Scientist: The target is retinal rod rhodopsin-sensitive cGMP 3',5'-cyclic phosphodiesterase subunit delta.

Its sequence is: MADQANRAKTILKGFKLNWMNLRDGESGKVLWQGIDDLSAPGVEHQAQVPKKILKCKSVSREINFSSTEKMEKFRLEQKVFFKGQCLEEWYFEFGFVIPNSTNTWQSLIEAAPENQMMSASVLNGNIVIETKFFDDDLLVSTSTVRLFYV

The starting minibinder is: MSYAEELLERLRAATTPEGQIAVIREMERYANQNPETYPEVKKLLLIWWAENDNLSPKVLALLTRVIRELKEKVDFMYGNPGRKKKPLQ

Here is the predicted structure of the unmutated complex.
């Protein structure tokens, strides 16, 4: 218990989100870029993304991160909340992280079917993405980002 | 205009919590009787929720329960569209 809590703090201290891109999965065109560390806990981050991202069949997400610590199985659990109601859950696995490394992690996010998609006006300011960062079963951090569609 | 959209218009017109509850329950009943409409009814309730920031506690409790149950039905029928295996590293 205490050793796992100390390990989580050590991993978090050595972790840095350097940048992130969101690209149209069909065209490859960059739609959004961020250099703020949206993984930092303790504050609700805000991100402004273009409305046209909602029209993509898929979105390619590239995350560049650095870690001083080895991780056996780096992974994310993400929940998409609308006004506090969980609407979607996503799971992504990077895997093994070499100590003192910098990595680019590409993930594909497929859009919901069109009959389930809501407009930017409905979603704007009502979507919070909760991200839980794990090394295997060890929770390292939880962060939240509120989305605005511009 | 679908019947679900007519129900949304009735929900928008309801001025009391009791009236709102009655229409939400009718939307729930309609969706359960017409399972192909689960995604549409869920979407319309979310739209109405976006339009109303100060719902009574009883209305909010019903609304969130109904949306959660509709989400479960949609996920069962169509799979969870947000669940993905890691595609690339």
């Amino acid at each position: 218990m205490a050793d796992q809590a100390n390990r989580a703090k050590t991993i978090l201290k050595g972790f840095k989100l350097n940048w992130m891109n969101l690209r149209d999965g069909e065209s490859g065109k960059v739609l959004w870029q961020g250099i703020d560390d949206l993984s930092a806990p303790g504050v609700e981050h805000q991100a402004q993304v273009p409305k046209k991202i909602l029209k993509c069949k898929s979105v390619s997400r590239e995350i560049n991160f650095s870690s001083t610590e080895k991780m056996e199985k780096f992974r994310l659990e993400q929940k998409v909340f609308f006004k506090g109601q969980c609407l979607e859950e996503w799971y992504f696995e990077f895997g093994f992280v070499i100590p003192n490394s910098t990595n680019t992690w590409q993930s594909l996010i497929e859009a919901a079917p069109e009959n389930q998609m809501m407009s930017a006006s409905v979603l704007n300011g009502n979507i919070v993405i909760e991200t839980k960062f794990f090394d295997d079963d060890l929770l390292v951090s939880t962060s939240t980002v509120r989305l605005f569609y511009v | 205009m679908s019947y679900a959209e007519e129900l949304l218009e009735r929900l928008r017109a309801a001025t009391t919590p009791e009236g709102q509850i009655a229409v939400i329950r009718e939307m729930e009943r309609y969706a359960n009787q017409n399972p192909e409409t689960y995604p549409e009814v869920k979407k319309l309730l979310l739209i109405w929720w976006a339009e109303n920031d100060n719902l009574s506690p009883k209305v909010l409790a019903l609304l969130t329960r109904v949306i959660r149950e509709l989400k479960e039905k949609v996920d069962f029928m169509y799979g969870n569209p947000g669940r993905k295996k890691k595609p690339l590293q």

Colleague: All structures and binding outcomes here are computational estimates, and none has been measured.

Scientist: What happens to the binder with K43->Y, L46->I, N80->R and K86->F?

Colleague: It is predicted to bind far more weakly, with no reliable pose. In the starting binder's third helix, K43 hydrogen-bonds to the backbone of target M117, and L46 rests on target F82 and M118. Loop residues N80 and K86 make little contact. Losing the lysine's bond may matter, but the four effects cannot be separated.

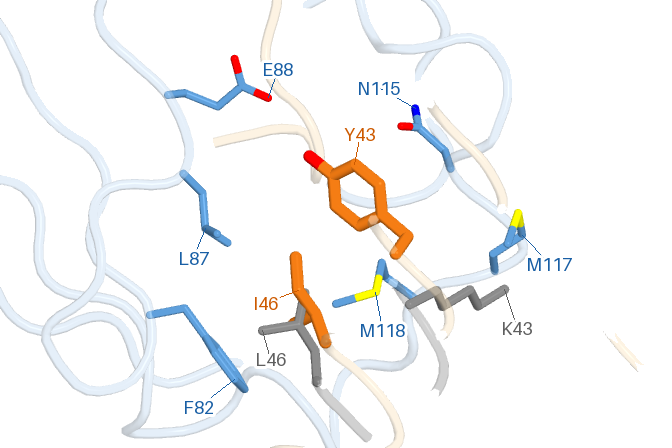
K43->Y and L46->I near target F82, M117 and M118, with old side chains gray, new ones orange and target residues blue. Each close-up shows one of several predicted models, with close polar atoms joined by dashes; the description keeps to bonds found in a majority of the models.

Scientist: What about N52->T, R83->K and Q89->T in the binder's loops?

Colleague: The modelled interaction gets much weaker, and its geometry becomes uncertain. The original residues only graze the target: N52 at K83, R83 at E89 and W90, and Q89 at Q106. Such light contacts do not explain the drop.

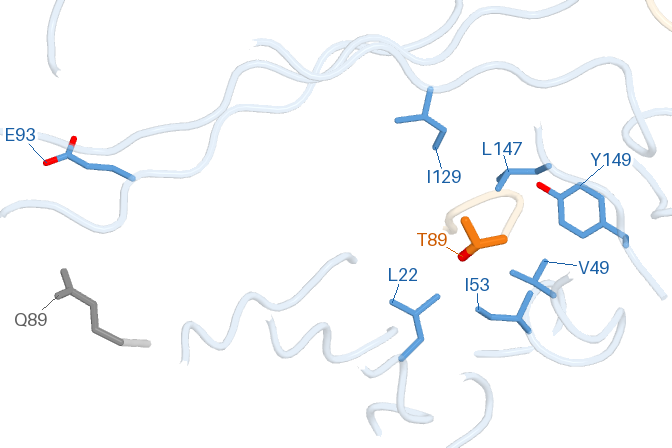
Q89->T, overlaid on the earlier pose, near target I53, E93 and Y149.

Scientist: And I47->L, W49->Y, I67->L and K84->R?

Colleague: Predicted binding is about the same, so the start remains the working design. Y49 keeps tryptophan's packing against target F82, K83 and Q85 and adds hydrogen bonds to K83. L67 still meets target Q85, L47 loses a faint contact, and R84 reaches target F92 and E110. The pose shifts, though, and binder K43 loses its bond and L46 its packing, so gains and losses may cancel.

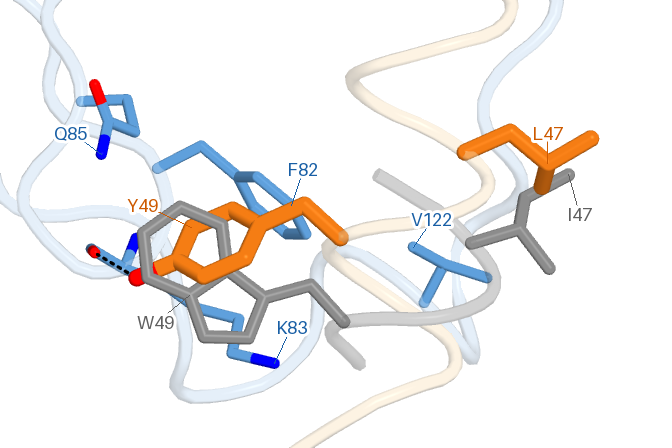
W49->Y and I47->L beside target F82, K83, Q85 and V122.

Scientist: How do W49->F, N52->Y, V74->S and Y78->L fare?

Colleague: That variant is predicted to bind much more weakly and has no dependable placement. Binder W49 has the only substantial contacts of the four, against target F82, K83 and Q85, and phenylalanine offers less surface. The three loop residues merely brush target K83 or Q116, though they could shape the chain.

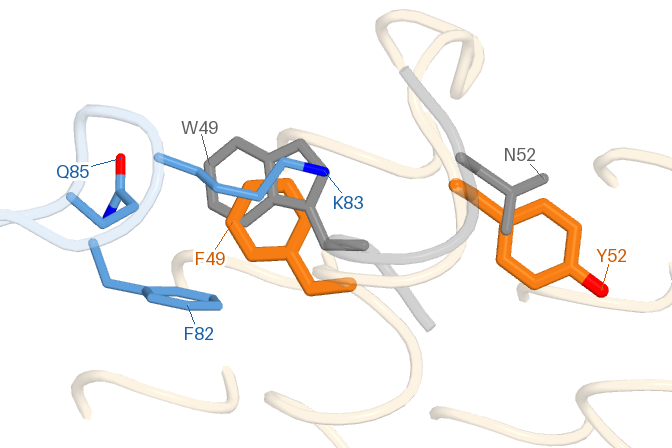
W49->F and N52->Y near target F82, K83 and Q85.

Scientist: Suppose the step is D53->Q, R68->H, K84->F and L88->H.

Colleague: The modelled interaction weakens sharply, leaving no trustworthy pose. Binder D53, just after helix 3, forms a salt bridge with target K83, which neutral glutamine cannot reproduce. That is a plausible cause, since the other three originally make little or no contact.

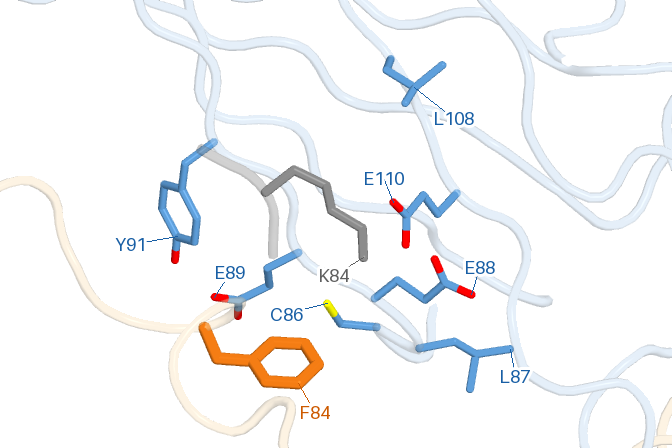
K84->F, overlaid on the earlier pose, near target E89, Y91 and E110.

Scientist: What do K43->Q, L46->M and A50->F do in helix 3?

Colleague: Much weaker binding is predicted, with no clear arrangement of the pair. All three binder positions meet the target: K43 bonds to M117, L46 lies against F82 and M118, and A50 against V122. A phenyl ring may not fit where alanine's methyl sits, and glutamine removes a charge.

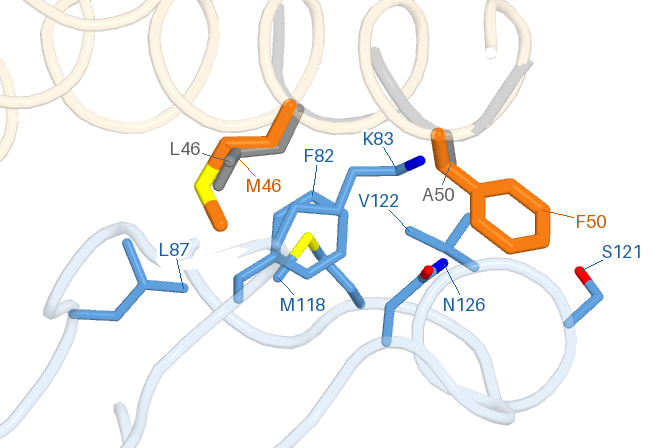
A50->F and L46->M, overlaid on the earlier pose, near target F82, M118 and V122.

Scientist: What does G79->R do alone?

Colleague: The modelled interaction is essentially unchanged, and the replacement is not kept. Neither residue holds a steady contact from this binder loop position. The pose shifts, bringing binder K42 to target Q116 and binder Y78 to target P113 and N115, without net benefit.

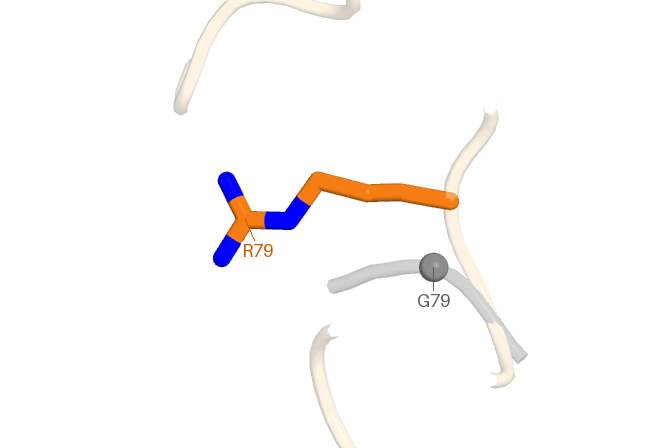
G79->R, with no target residue close enough to be drawn.

Scientist: And L46->I by itself?

Colleague: It is predicted to bind more tightly and becomes the working design. Isoleucine keeps the contacts with target F82 and M118 and adds L87, while binder T64 gains packing against target Q85. Branching nearer the backbone seems to suit this hydrophobic patch. The same replacement appears in the first step, so a group's outcome can hide a useful member.

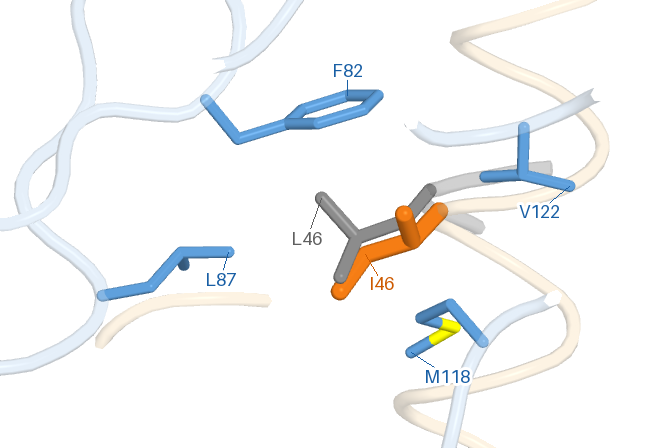
L46->I among target F82, L87, M118 and V122.

Scientist: What about K43->R?

Colleague: The modelled interaction gets weaker, so lysine stays. Arginine leans on target M118 but lacks the hydrogen bond to the M117 backbone, and binder P81 leaves target A112 and P113. Since the charge is preserved, the shape of lysine's tip probably matters.

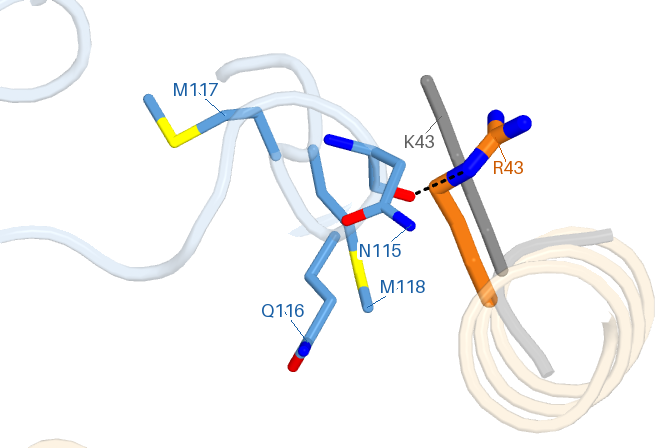
K43->R near target Q116, M117 and M118.

Scientist: How does the binder respond to P39->A, K71->F and M77->Q?

Colleague: It is predicted to bind more tightly, and all three enter the working design. A39 still meets target Q116, and F71 in helix 4 offers a nonpolar ring to target L87. The biggest change is in the loop, where M77 has no steady contact but Q77 packs against target M117 and M118 and hydrogen-bonds with E88, A112 and M118, largely through backbone atoms. The pose shifts, and binder F76 reaches target F82. No one replacement can take the credit.

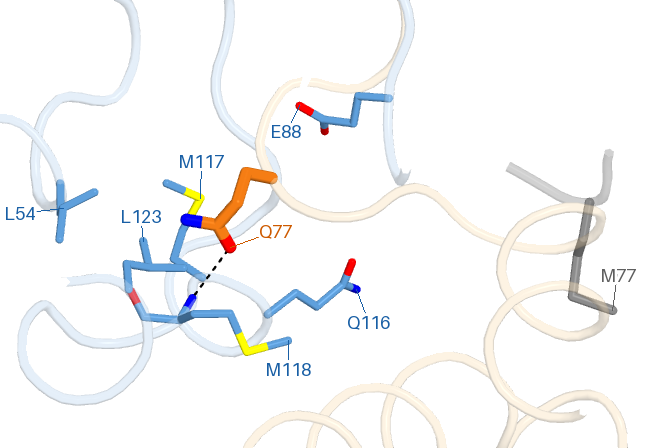
M77->Q near target E88, M117 and M118, with the old binder overlaid on the new pose.

Scientist: What comes of K43->Q, I46->W and F71->A?

Colleague: The modelled interaction becomes far weaker, without a credible pose. Binder K43 now bonds to the backbones of target N115 and M117, and glutamine is shorter. Tryptophan may crowd target F82 and M118, while alanine gives up the ring against target L87. Any of these could contribute.

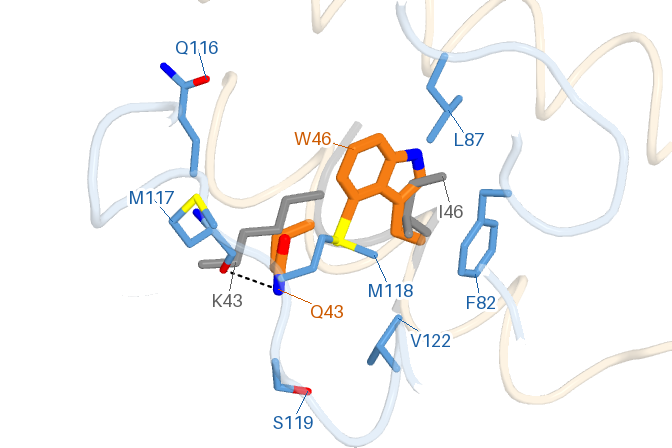
I46->W and K43->Q near target F82, L87, M117 and M118.

Scientist: And I47->T, W49->V, G79->A and P81->Y?

Colleague: Predicted binding falls steeply, and the placement is unresolved. Binder I47 hardly contacts the target, but valine removes W49's broad ring from target F82, K83 and Q85. In the loop, G79 now bonds through its backbone to target E88, and P81 lies along target W90, Y91 and F92. Replacing glycine and proline may also reshape that loop.

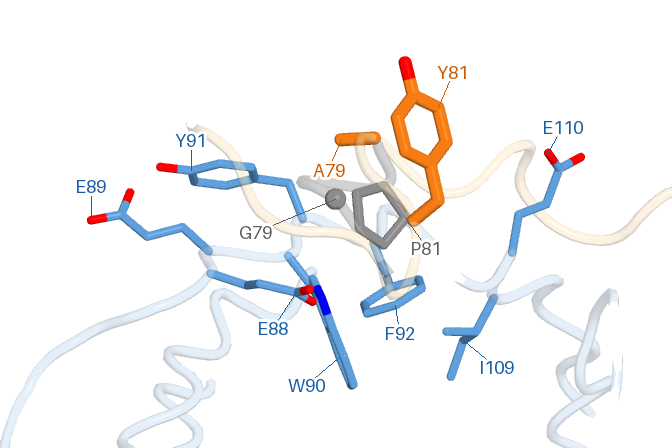
P81->Y and G79->A beside target E88, W90, Y91 and F92.

Scientist: What does G79->R do in this working design?

Colleague: Here it is predicted to bind far more weakly, and no pose is convincing. Unlike before, binder G79 has a backbone bond to target E88. With the loop now against the target, a large side chain may not fit unless its neighbors rearrange.

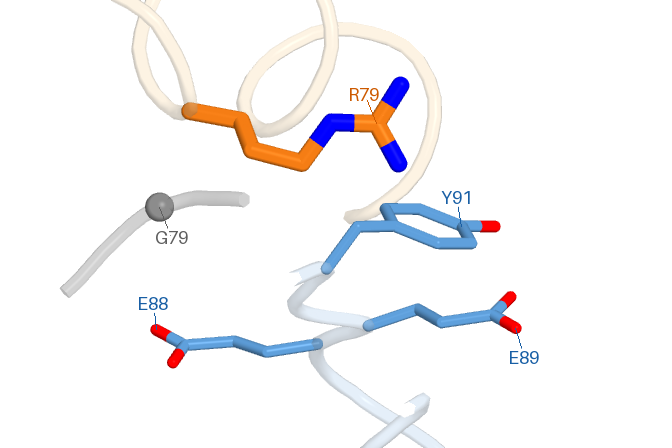
G79->R near target E88, E89 and Y91.

Scientist: What if G79->R comes with L8->F, V66->I and N80->Q?

Colleague: The modelled interaction gets stronger, and all four are carried forward. R79 forms a salt bridge and a backbone bond with target E110. N80's bond to the backbone of target E89 gives way to Q80 packing along target W90, Y91 and F92 and bonding to Y91. Neither helix position, 8 or 66, has steady target contact. Q80 may let the loop settle where arginine finds a partner, though this step does not isolate it.

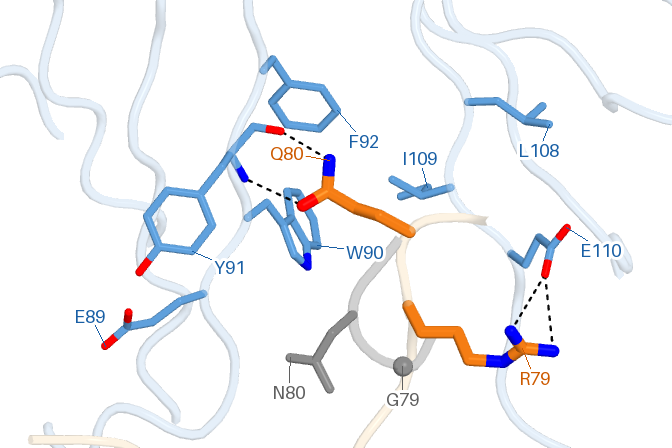
N80->Q and G79->R near target W90, Y91 and E110, with the old binder overlaid on the new pose.

Scientist: How about D53->H, D75->E, Y78->W and L88->F?

Colleague: That binder is predicted to bind much more weakly. H53 loses the salt bridge to target K83, E75 loses the backbone bond to target Q116, and binder K43 lets go of target M117. W78 keeps tyrosine's contacts and adds target V59, while F88 moves from target L87 to C86. The added packing apparently cannot offset the lost polar bonds.

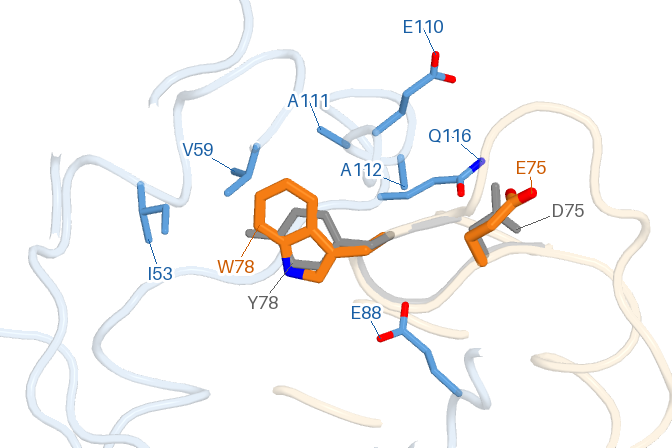
Y78->W and D75->E near target V59, E88, E110 and Q116.

Scientist: And I46->L, F71->S, Q77->F and L88->Y?

Colleague: The modelled interaction is much weaker. L46 still meets target F82 and M118, but S71 and Y88 give up most or all of their packing on target L87. F77 keeps its backbone bonds and reaches target L54, V80, W90 and L123, yet loses glutamine's hold on M117 and M118. Those new hydrophobic contacts do not seem to compensate.

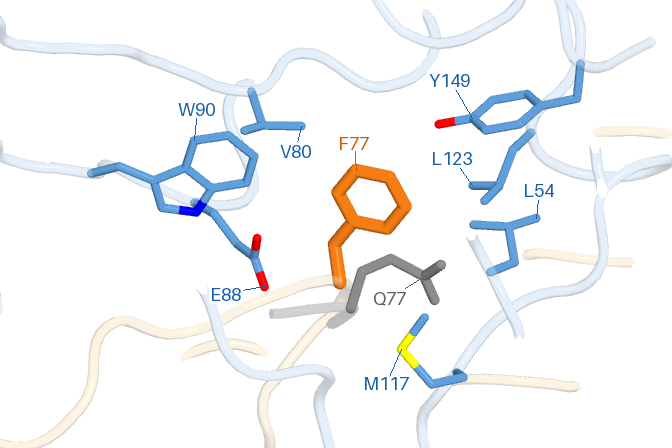
Q77->F among target L54, V80, W90 and L123.

Scientist: What happens with K42->L?

Colleague: Far weaker binding is predicted, with no settled pose. Binder K42, in helix 3, has no steady target contact, so contacts do not explain this. Attraction to nearby target E114 is only a possibility.

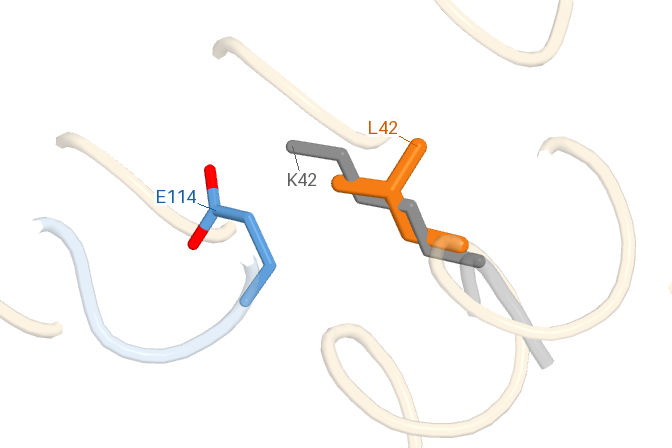
K42->L near target E114.

Scientist: What about K73->Y in helix 4?

Colleague: The modelled interaction gets much weaker. Lysine has no steady contact, whereas tyrosine lies against target W90, but in a different pose. That contact may come at the expense of the existing arrangement.

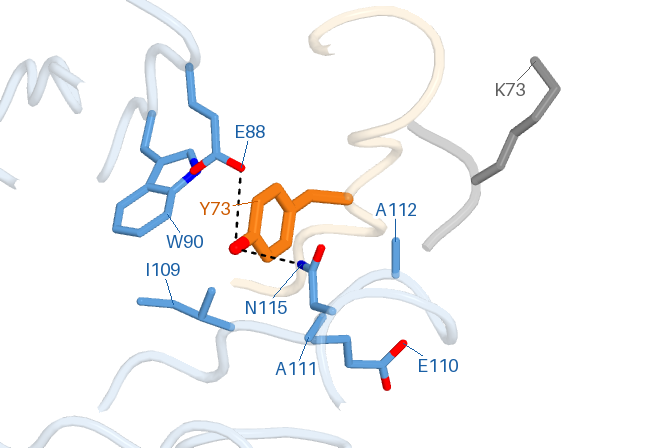
K73->Y near target E88, W90 and I109, with the old binder overlaid on the new pose.

Scientist: And Y78->S?

Colleague: It is predicted to bind far more weakly. Binder Y78 packs against target W90, I109, E110, A111 and M117, and its backbone bonds to E88. Serine only skims target Q116. Binder K43's bond to target M117 and binder R79's salt bridge also disappear, suggesting that the ring anchors more than its own site.

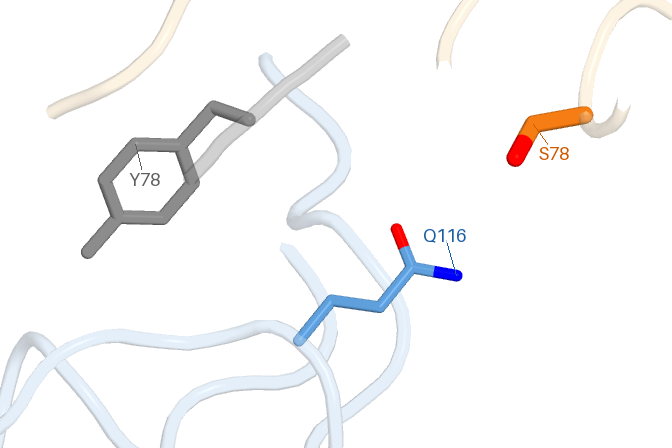
Y78->S near target Q116, with the old binder overlaid on the new pose.

Scientist: Which design comes out best overall?

Colleague: The one carrying L8->F, P39->A, L46->I, V66->I, K71->F, M77->Q, G79->R and N80->Q. It is predicted to bind far more tightly than the start, with a confidently modelled interface.

Its sequence is: MSYAEELFERLRAATTPEGQIAVIREMERYANQNPETYAEVKKLLIIWWAENDNLSPKVLALLTRIIRELFEKVDFQYRQPGRKKKPLQ

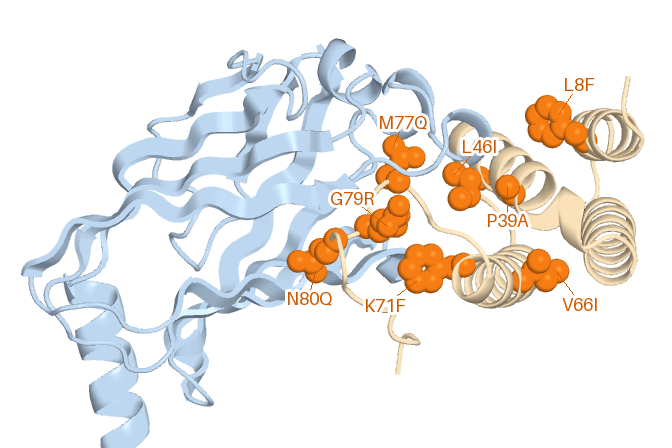
The final complex, with the target pale blue, the binder pale orange and side chains that differ from the start as orange spheres.

Scientist: So what does this target want from a binder?

Colleague: The predictions favor two helices covering the hydrophobic patch around target F82, L87 and M118, and a loop running along its strands. On the helices, single replacements support isoleucine at binder 46 and lysine at 43, bonding to the backbone of target M117. With less direct evidence, they favor an aromatic ring at 49, a small residue at 50 against target V122, and nonpolar side chains at 67 and 71 against target L87. Just past helix 3, aspartate at 53 pairs with target K83.

In the binder's loop, the predictions favor a large aromatic at 78 against target W90 and I109, with F76 extending the hydrophobic packing. Glutamines at 77 and 80 combine packing with hydrogen bonds, and arginine at 79 pairs with target E110, but helps only in company with other replacements. They argue against shrinking 78, swapping lysine 43 even for arginine, trading polar bonds for bulk, and putting leucine at 42 or tyrosine at 73, although neither original lysine holds a steady contact.